The target is a DUF1311 domain-containing protein from Vibrio.

Target sequence: MKTSLYLSLVLTSFSASSTPYLPSPEQMMFELTEEATCIAAANYLELERLEVHQRNFKTLVSEYFVPEETESNILDMTRQQYMHFIKRANKRYDKDILPSMLISAYTHRCEFMNGFEARKEFDSEPPTI

Starting minibinder sequence: MIDFDEEFDEAMAKLDKLIDEILDKFPKNSEDLFLVFEAYFRIRSALMNLRMELRRERRRRRR

A model of the two together, with the target as the first chain:
């Protein structure tokens, strides 16, 4: 049985990362709002990743015990905020530039800052061979 | 205490006006505009989230 090095590395990692309770209300709302913003953007831009953001959002709603009314309010408010952004961007970017800027903003916010992608659903791969 | 909704509406309107004034100082098509938009999203979202949390807490206490 080879328990020495592997077990001690695992134990030290677990002790450093363990938390006994849910994130703060502010952190939970931040995560919900960021994911909902990505839903609004992907929907407006007609991106295939919309389904990923919807699934991630539902997962957060379940994990954080979000009431249905609050869930709907977050989605509605973030959609309205995204339209406020679009309105202001449309006034300040030329029509031929705006789409690429919107895609860049989406990619920066939603593909590199999304905490669920960083949760390593794509990094951990069991050996299949 | 109960009228925080009016204060939040006023704060949102002031934020929107301030953001418009800041955005207007940049050249058209500037990529730096997205730094301002990012700050705008975060500040506005934080205020909206705070208002929702305060409404939830008040409903729980009044019942």
């Amino acid at each position: 049985m080879k328990t020495s090095l592997y077990l001690s590395l695992v134990l030290t990692s677990f002790s450093a990362s363990s938390t006994p309770y849910l994130p703060s209300p502010e952190q939970m709302m931040f995560e919900l709002t960021e994911e909902a913003t990505c839903i609004a953007a992907a929907n407006y831009l007609e991106l295939e990743r919309l389904e990923v953001h919807q699934r991630n959002f539902k997962t957060l709603v379940s994990e954080y015990f979000v009431p249905e009314e609050t869930e709907s309010n977050i989605l509605d408010m973030t959609r309205q905020q995204y339209m406020h952004f679009i309105k202001r961007a449309n006034k300040r970017y030329d029509k031929d530039i705006l789409p690429s800027m919107l895609i860049s903003a989406y990619t920066h916010r939603c593909e590199f800052m999304n905490g669920f992608e960083a949760r390593k659903e794509f990094d951990s791969e069991p050996p299949t061979i | 205490m109960i009228d925080f909704d009016e204060e939040f509406d006023e704060a949102m309107a002031k934020l929107d006006k301030l953001i418009d004034e800041i955005l207007d100082k940049f050249p058209k098509n500037s990529e730096d505009l997205f730094l301002v938009f990012e700050a705008y999203f975060r500040i506005r979202s934080a205020l909206m989230n705070l208002r929702m949390e305060l409404r939830r807490e008040r409903r729980r206490r009044r019942r």

All structures and binding outcomes here are computational predictions, and none has been measured.

Step 1 is N29M/N49V. The binder's loop residue N29 hydrogen bonds with target R92 and D94 and rests against Y93 and I97, while N49 on helix 2 touches target M29 and hydrogen bonds to T33. Predicted binding is reduced. The binder shifts, and its new methionine keeps only target I97, although the valine reaches target M29 and M77. Losing the loop's hydrogen bonds is a likely cost, and the starting design remains the parent sequence.

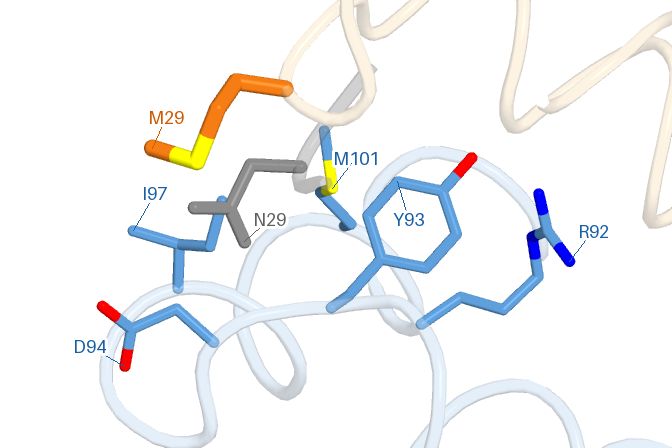
N29M beside target R92, Y93, D94 and I97, with the old side chain gray, the new one orange and target residues blue. Throughout, dashed lines are the polar contacts of just the one model drawn; the text counts only contacts that most of the models share.

Step 2 tries D20P/N49L. D20 on helix 1 forms salt bridges with target R88 and R92, and N49 sits against target M29 and T33. The modelled interface deteriorates sharply, and the binder can no longer be placed reliably. Proline removes the charge and tends to break helices, making it the more plausible culprit.

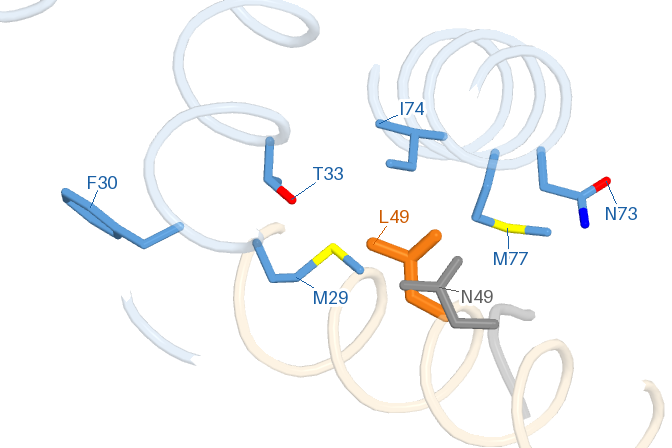
N49L among target M29, T33, I74 and M77.

In step 3, F37V/R44T changes two helix 2 residues: F37 lies against target F85, R88 and A89, and R44 against target Q81 and H84. The pair is predicted to be strongly deleterious. No dependable binding geometry emerges, but both replacements are shorter and beta-branched, so they could leave gaps and weaken the helix.

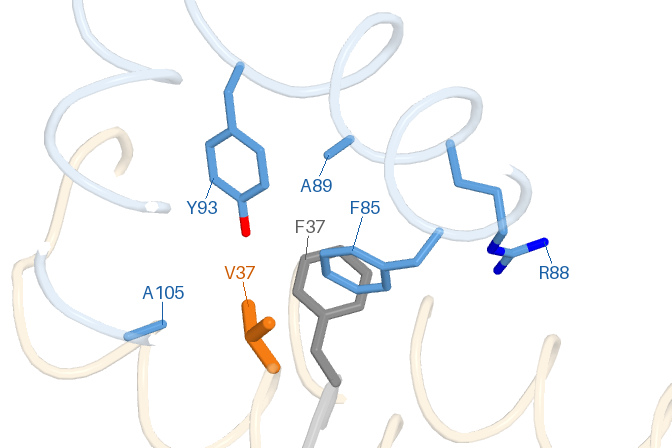
F37V with target F85, R88, A89 and Y93.

Step 4 combines D16E/L23W/Y40V. All three original residues are near target R88: D16 grazes it, Y40 leans on it, and L23 contacts both it and target R92. This variant underperforms badly in silico, with its position on the target left uncertain. Tryptophan may crowd the site while valine removes aromatic surface, but the effects cannot be separated.

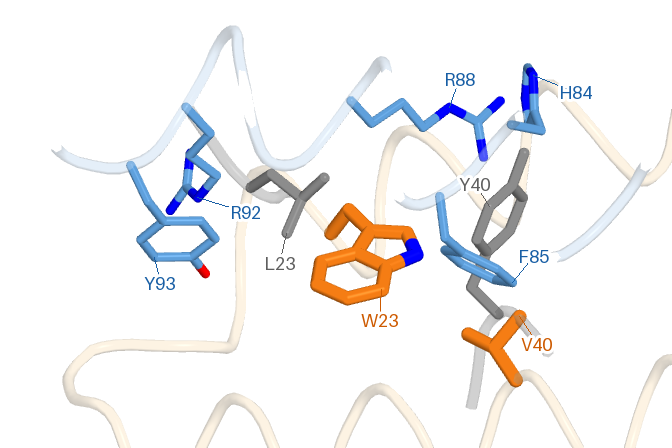
L23W and Y40V around target H84, F85, R88 and R92.

Step 5 is L23E/K28D/N49L. L23 touches target R88 and R92, K28 lies against target R92 while pairing with D94, and N49 contacts target M29 and T33. Predicted binding is improved, and this becomes the parent sequence. E23 now forms a salt bridge with target R88 and a backbone hydrogen bond to R92. That same R92 gains a salt bridge from binder D28 and a backbone hydrogen bond from F26, though it loses its bridge to D20. L49 settles against target M29, I74 and M77. Acids plausibly suit the arginine pair, and leucine the hydrophobic patch, but no single mutation can take the credit.

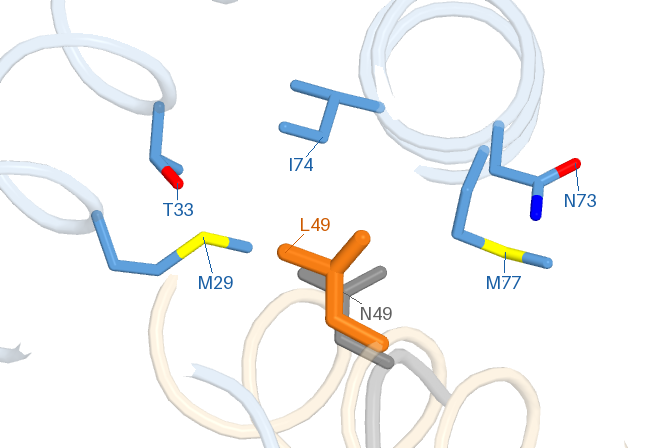
N49L near target M29, I74 and M77, with the old binder superimposed on the new pose.

Step 6 introduces P27R/R59P. Loop residue P27 only brushes target R92, and R59, late in helix 2, pairs with target E69. Predicted binding is greatly reduced. The binder moves, R27 puts positive charge beside target R92, and the backbone hydrogen bonds from E23 and F26 disappear, as does the bridge to target E69. Repulsion, a looser loop and a proline within a helix could all contribute.

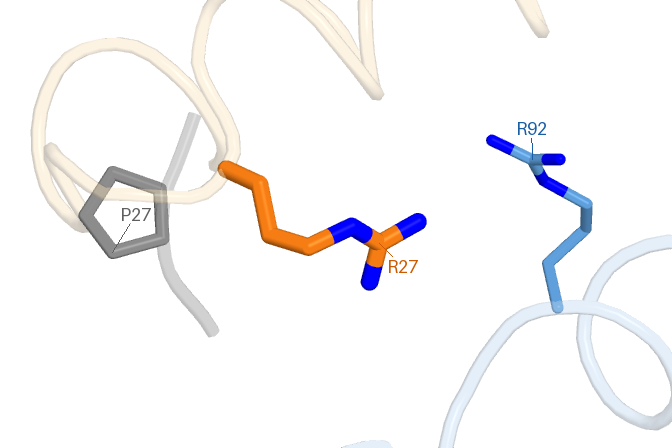
P27R next to target R92, with the old binder overlaid on the new pose.

Step 7, F26L/D28K, alters two loop residues that hold target R92, F26 through its backbone and D28 through a salt bridge. The modelled interface deteriorates markedly. K28 pairs with target D94 again, but L26 makes no lasting contact, and in the shifted complex binder F34 leaves target F85 and Y93. The loop's hold on R92 may help position the start of helix 2.

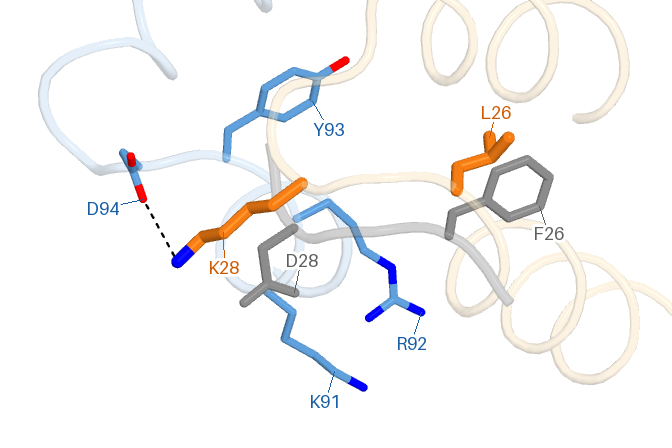
D28K and F26L alongside target K91, R92, Y93 and D94.

Step 8 makes L33D/Y40D, where L33 rests on target R92 and Y93, and Y40 on target R88. The result falls far below the parent sequence in silico. D33 does bond with target R92 and Y93, but D40 has no stable partner, the binder shifts, and both D20 and E23 lose their bridges to target R88. Acids near the arginines apparently do not make up for the lost helix 2 packing.

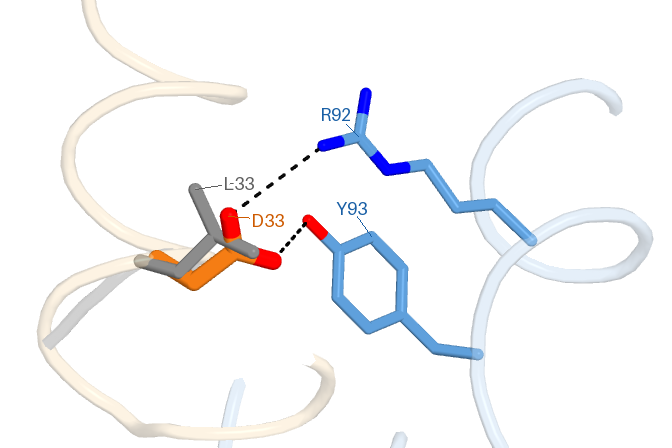
L33D with target R92 and Y93, the old binder aligned to the new pose.

Step 9 tests E23W/S45T/L50A. E23 engages target R88 and R92, S45 touches target Q81, and L50 has no persistent contact. The combination is predicted to be deleterious. W23 covers target R88, A89 and R92, and T45 adds target T78, but the salt bridges from binder positions 23 and 28 are gone. Bulk seems a poor substitute for charge pairing here.

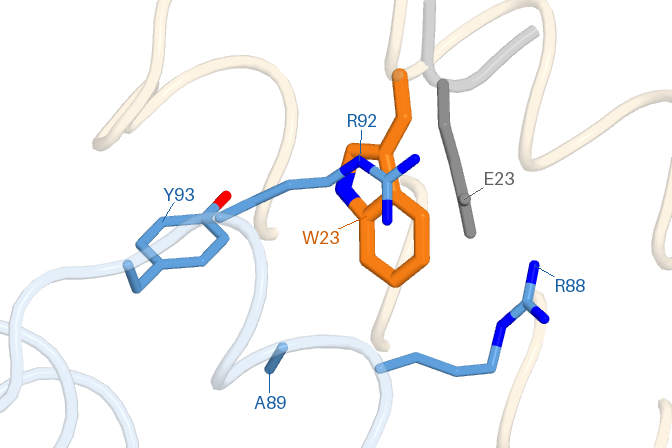
E23W against target R88, A89, R92 and Y93.

Step 10 is E23F/E38G/M52R. E23 bonds with the target's arginine pair, E38 just skims target F85 and A105, and M52 lies on target N73 and M77. Predicted binding is severely reduced, leaving no trustworthy arrangement to inspect. A lost salt bridge, a flexible glycine in the helix and a charge beside target M77 are all possible causes.

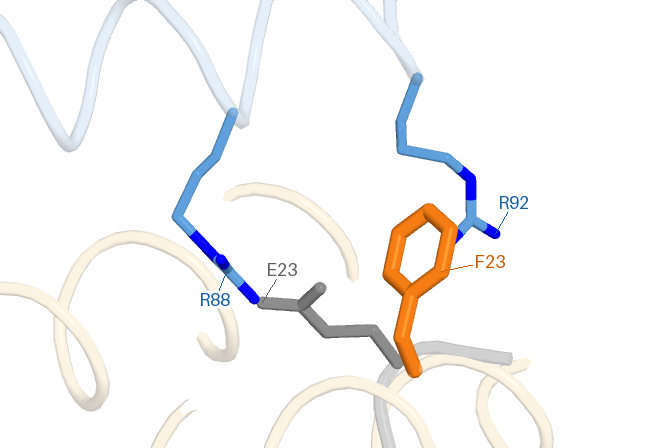
E23F near target R88 and R92, with the variant placed on the earlier design's pose.

Step 11 brings F37R/R42H. F37 nestles among target F85, R88, A89, R92 and Y93, while R42 pairs with target E34 but sits close to the like-charged R109. The variant underperforms in silico. H42 hydrogen bonds to target R109 in place of the salt bridge. R37 keeps some packing and bonds to the backbone of target R88, yet brings its charge close to both R88 and R92, which probably suits this site less than a neutral ring.

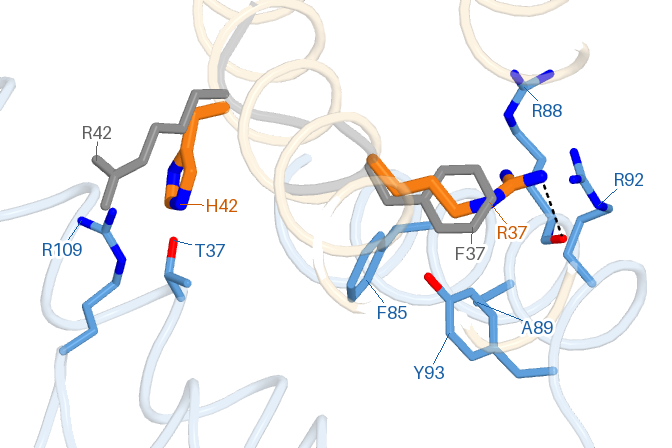
F37R and R42H with target F85, R88, R92 and R109.

In step 12, the mutations are E6K/S45T. E6 on helix 1 makes no consistent target contact, and S45 on helix 2 touches target Q81. This design outperforms the parent sequence in silico and replaces it. The contacts do not explain why, since T45 still touches Q81 and K6 stays off the interface. S45T also appears in step 9 with different partners, so its own contribution is unresolved.

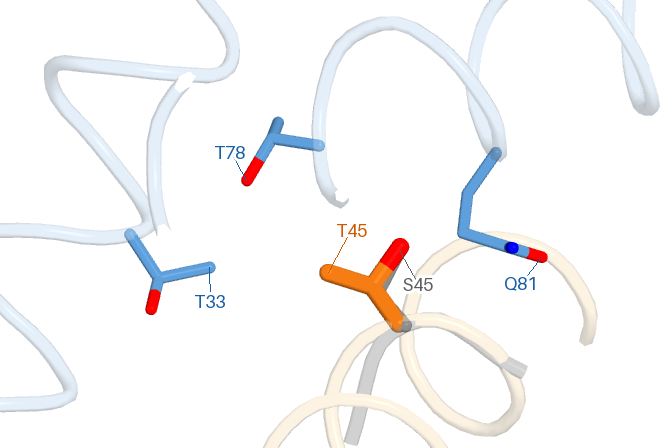
S45T beside target T33, T78 and Q81.

Step 13 applies D28Y/N29I/R60V. D28 pairs with target R92, N29 hydrogen bonds with target R92 and D94, and R60 has no regular partner. The modelled interface deteriorates substantially. The binder is displaced, Y28 finds nothing to hold, I29 keeps only target Y93, and the backbone hydrogen bonds from F26 and S30 vanish. As in step 1, the loop seems to depend on small polar side chains.

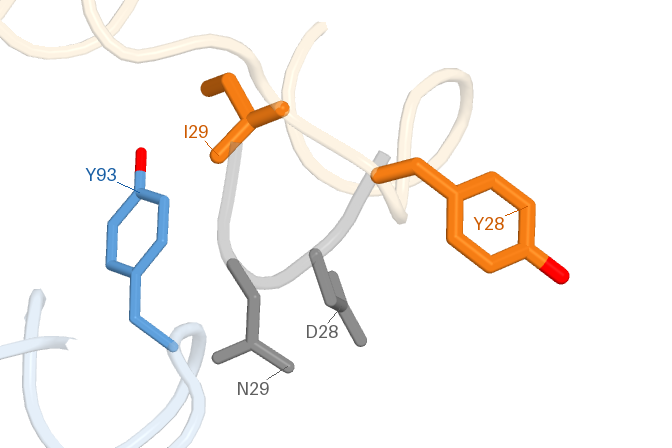
N29I and D28Y near target Y93, with the old binder superimposed on the new pose.

Step 14 is F26V/F34K. F26 contacts target R92 through its backbone, and F34 fills a hydrophobic patch formed by target F85, Y93, M101, L102 and A105. The change is predicted to be highly deleterious. V26 preserves the backbone bond, whereas K34 hydrogen bonds to target Y93 and S104 but retains packing only with M101. Losing the ring from that patch is the likelier cause, although F26 might also support the binder's fold.

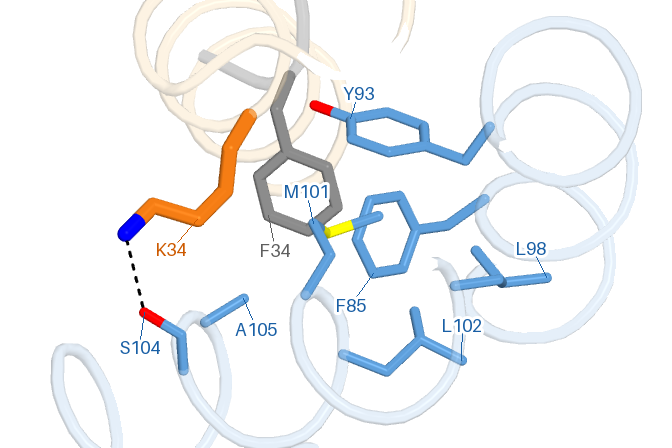
F34K among target F85, Y93, M101, L102, S104 and A105.

Step 15 tries E38K/Y40R. Both residues make only glancing contact, E38 with target F85 and A105, and Y40 with target R88. Predicted binding is essentially unchanged, and the parent sequence is kept. K38 remains peripheral, and R40 lies against target R88 despite their matching charges. Its long side chain may offset repulsion with packing, which the shorter valine and aspartate tried earlier would struggle to offer.

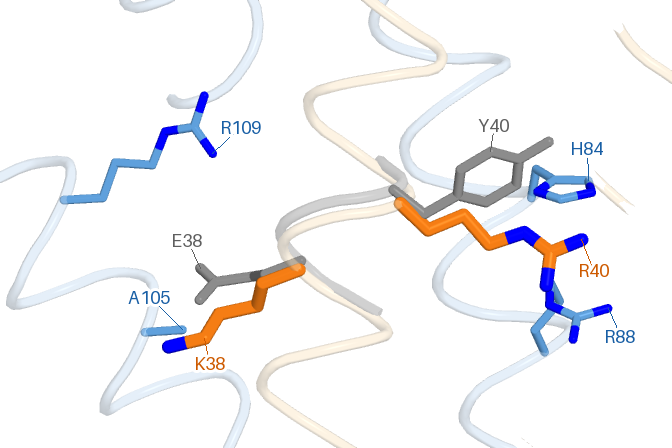
E38K and Y40R with target H84, R88, A105 and R109.

Step 16 pairs E31I/F41Y. E31 rests on target M101, and F41 sits among target T37, Q81, Y82 and F85. Here predicted binding is reduced. I31 hardly reaches M101, Y41 keeps the same neighbors, and binder L33 loses target Y93. The added hydroxyl may be awkward to bury, but these modest contact changes give no clear explanation.

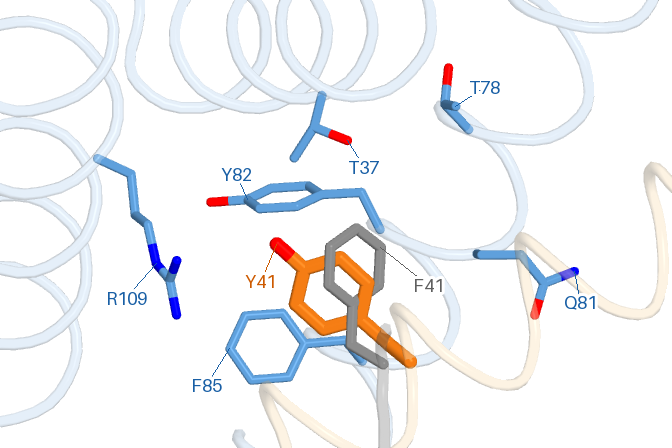
F41Y surrounded by target T37, Q81, Y82 and F85.

Step 17 is N29M/F41E. N29 ties the loop to target R92, Y93, D94 and I97, and F41 occupies the site lined by target T37, Q81, Y82 and F85. The variant underperforms heavily in silico, and no reliable complex is predicted. Methionine cannot reproduce asparagine's side-chain hydrogen bonds, and glutamate would put a charge against aromatic rings, so two anchors are probably weakened together.

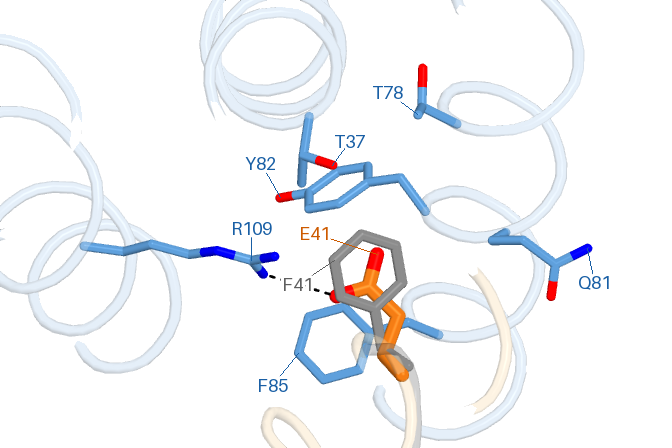
F41E with target T37, Q81, Y82 and F85.

The best design overall comes from step 12 and carries E6K/L23E/K28D/S45T/N49L. Its predicted binding is greatly improved over the start, and its interface is modelled with confidence.

Final sequence: MIDFDKEFDEAMAKLDKLIDEIEDKFPDNSEDLFLVFEAYFRIRTALMLLRMELRRERRRRRR

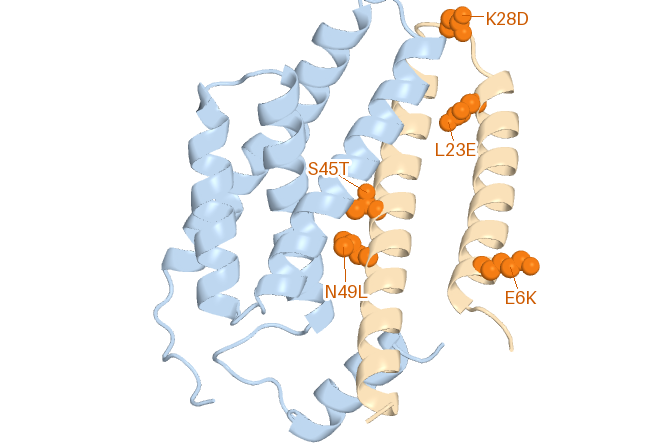
The whole final complex, with the target pale blue, the binder pale orange and side chains that differ from the start as orange spheres.

The predictions favor a binder with a hydrophobic face along helix 2, though every step changes several residues and individual preferences are inferred. Phenylalanines at binder positions 34, 37 and 41 surround target F85, with L33 against target R92 and Y93. Further along, binder M48, L49 and M52 cover the surface around target M77. Binder R44 and T45 meet target Q81, while R42 and R59 pair with target E34 and E69.

Around target R88 and R92, the predictions favor acids at binder positions 20, 23 and 28, together with a loop that keeps N29 and its hydrogen bonds to target R92 and D94. Binder positions 38 and 40 tolerate long basic side chains without predicted gain. The changes to avoid, by these predictions, are charges at 33, 34, 37 or 41, large aromatics at 23, hydrophobic replacements for N29, and proline or glycine within the helices.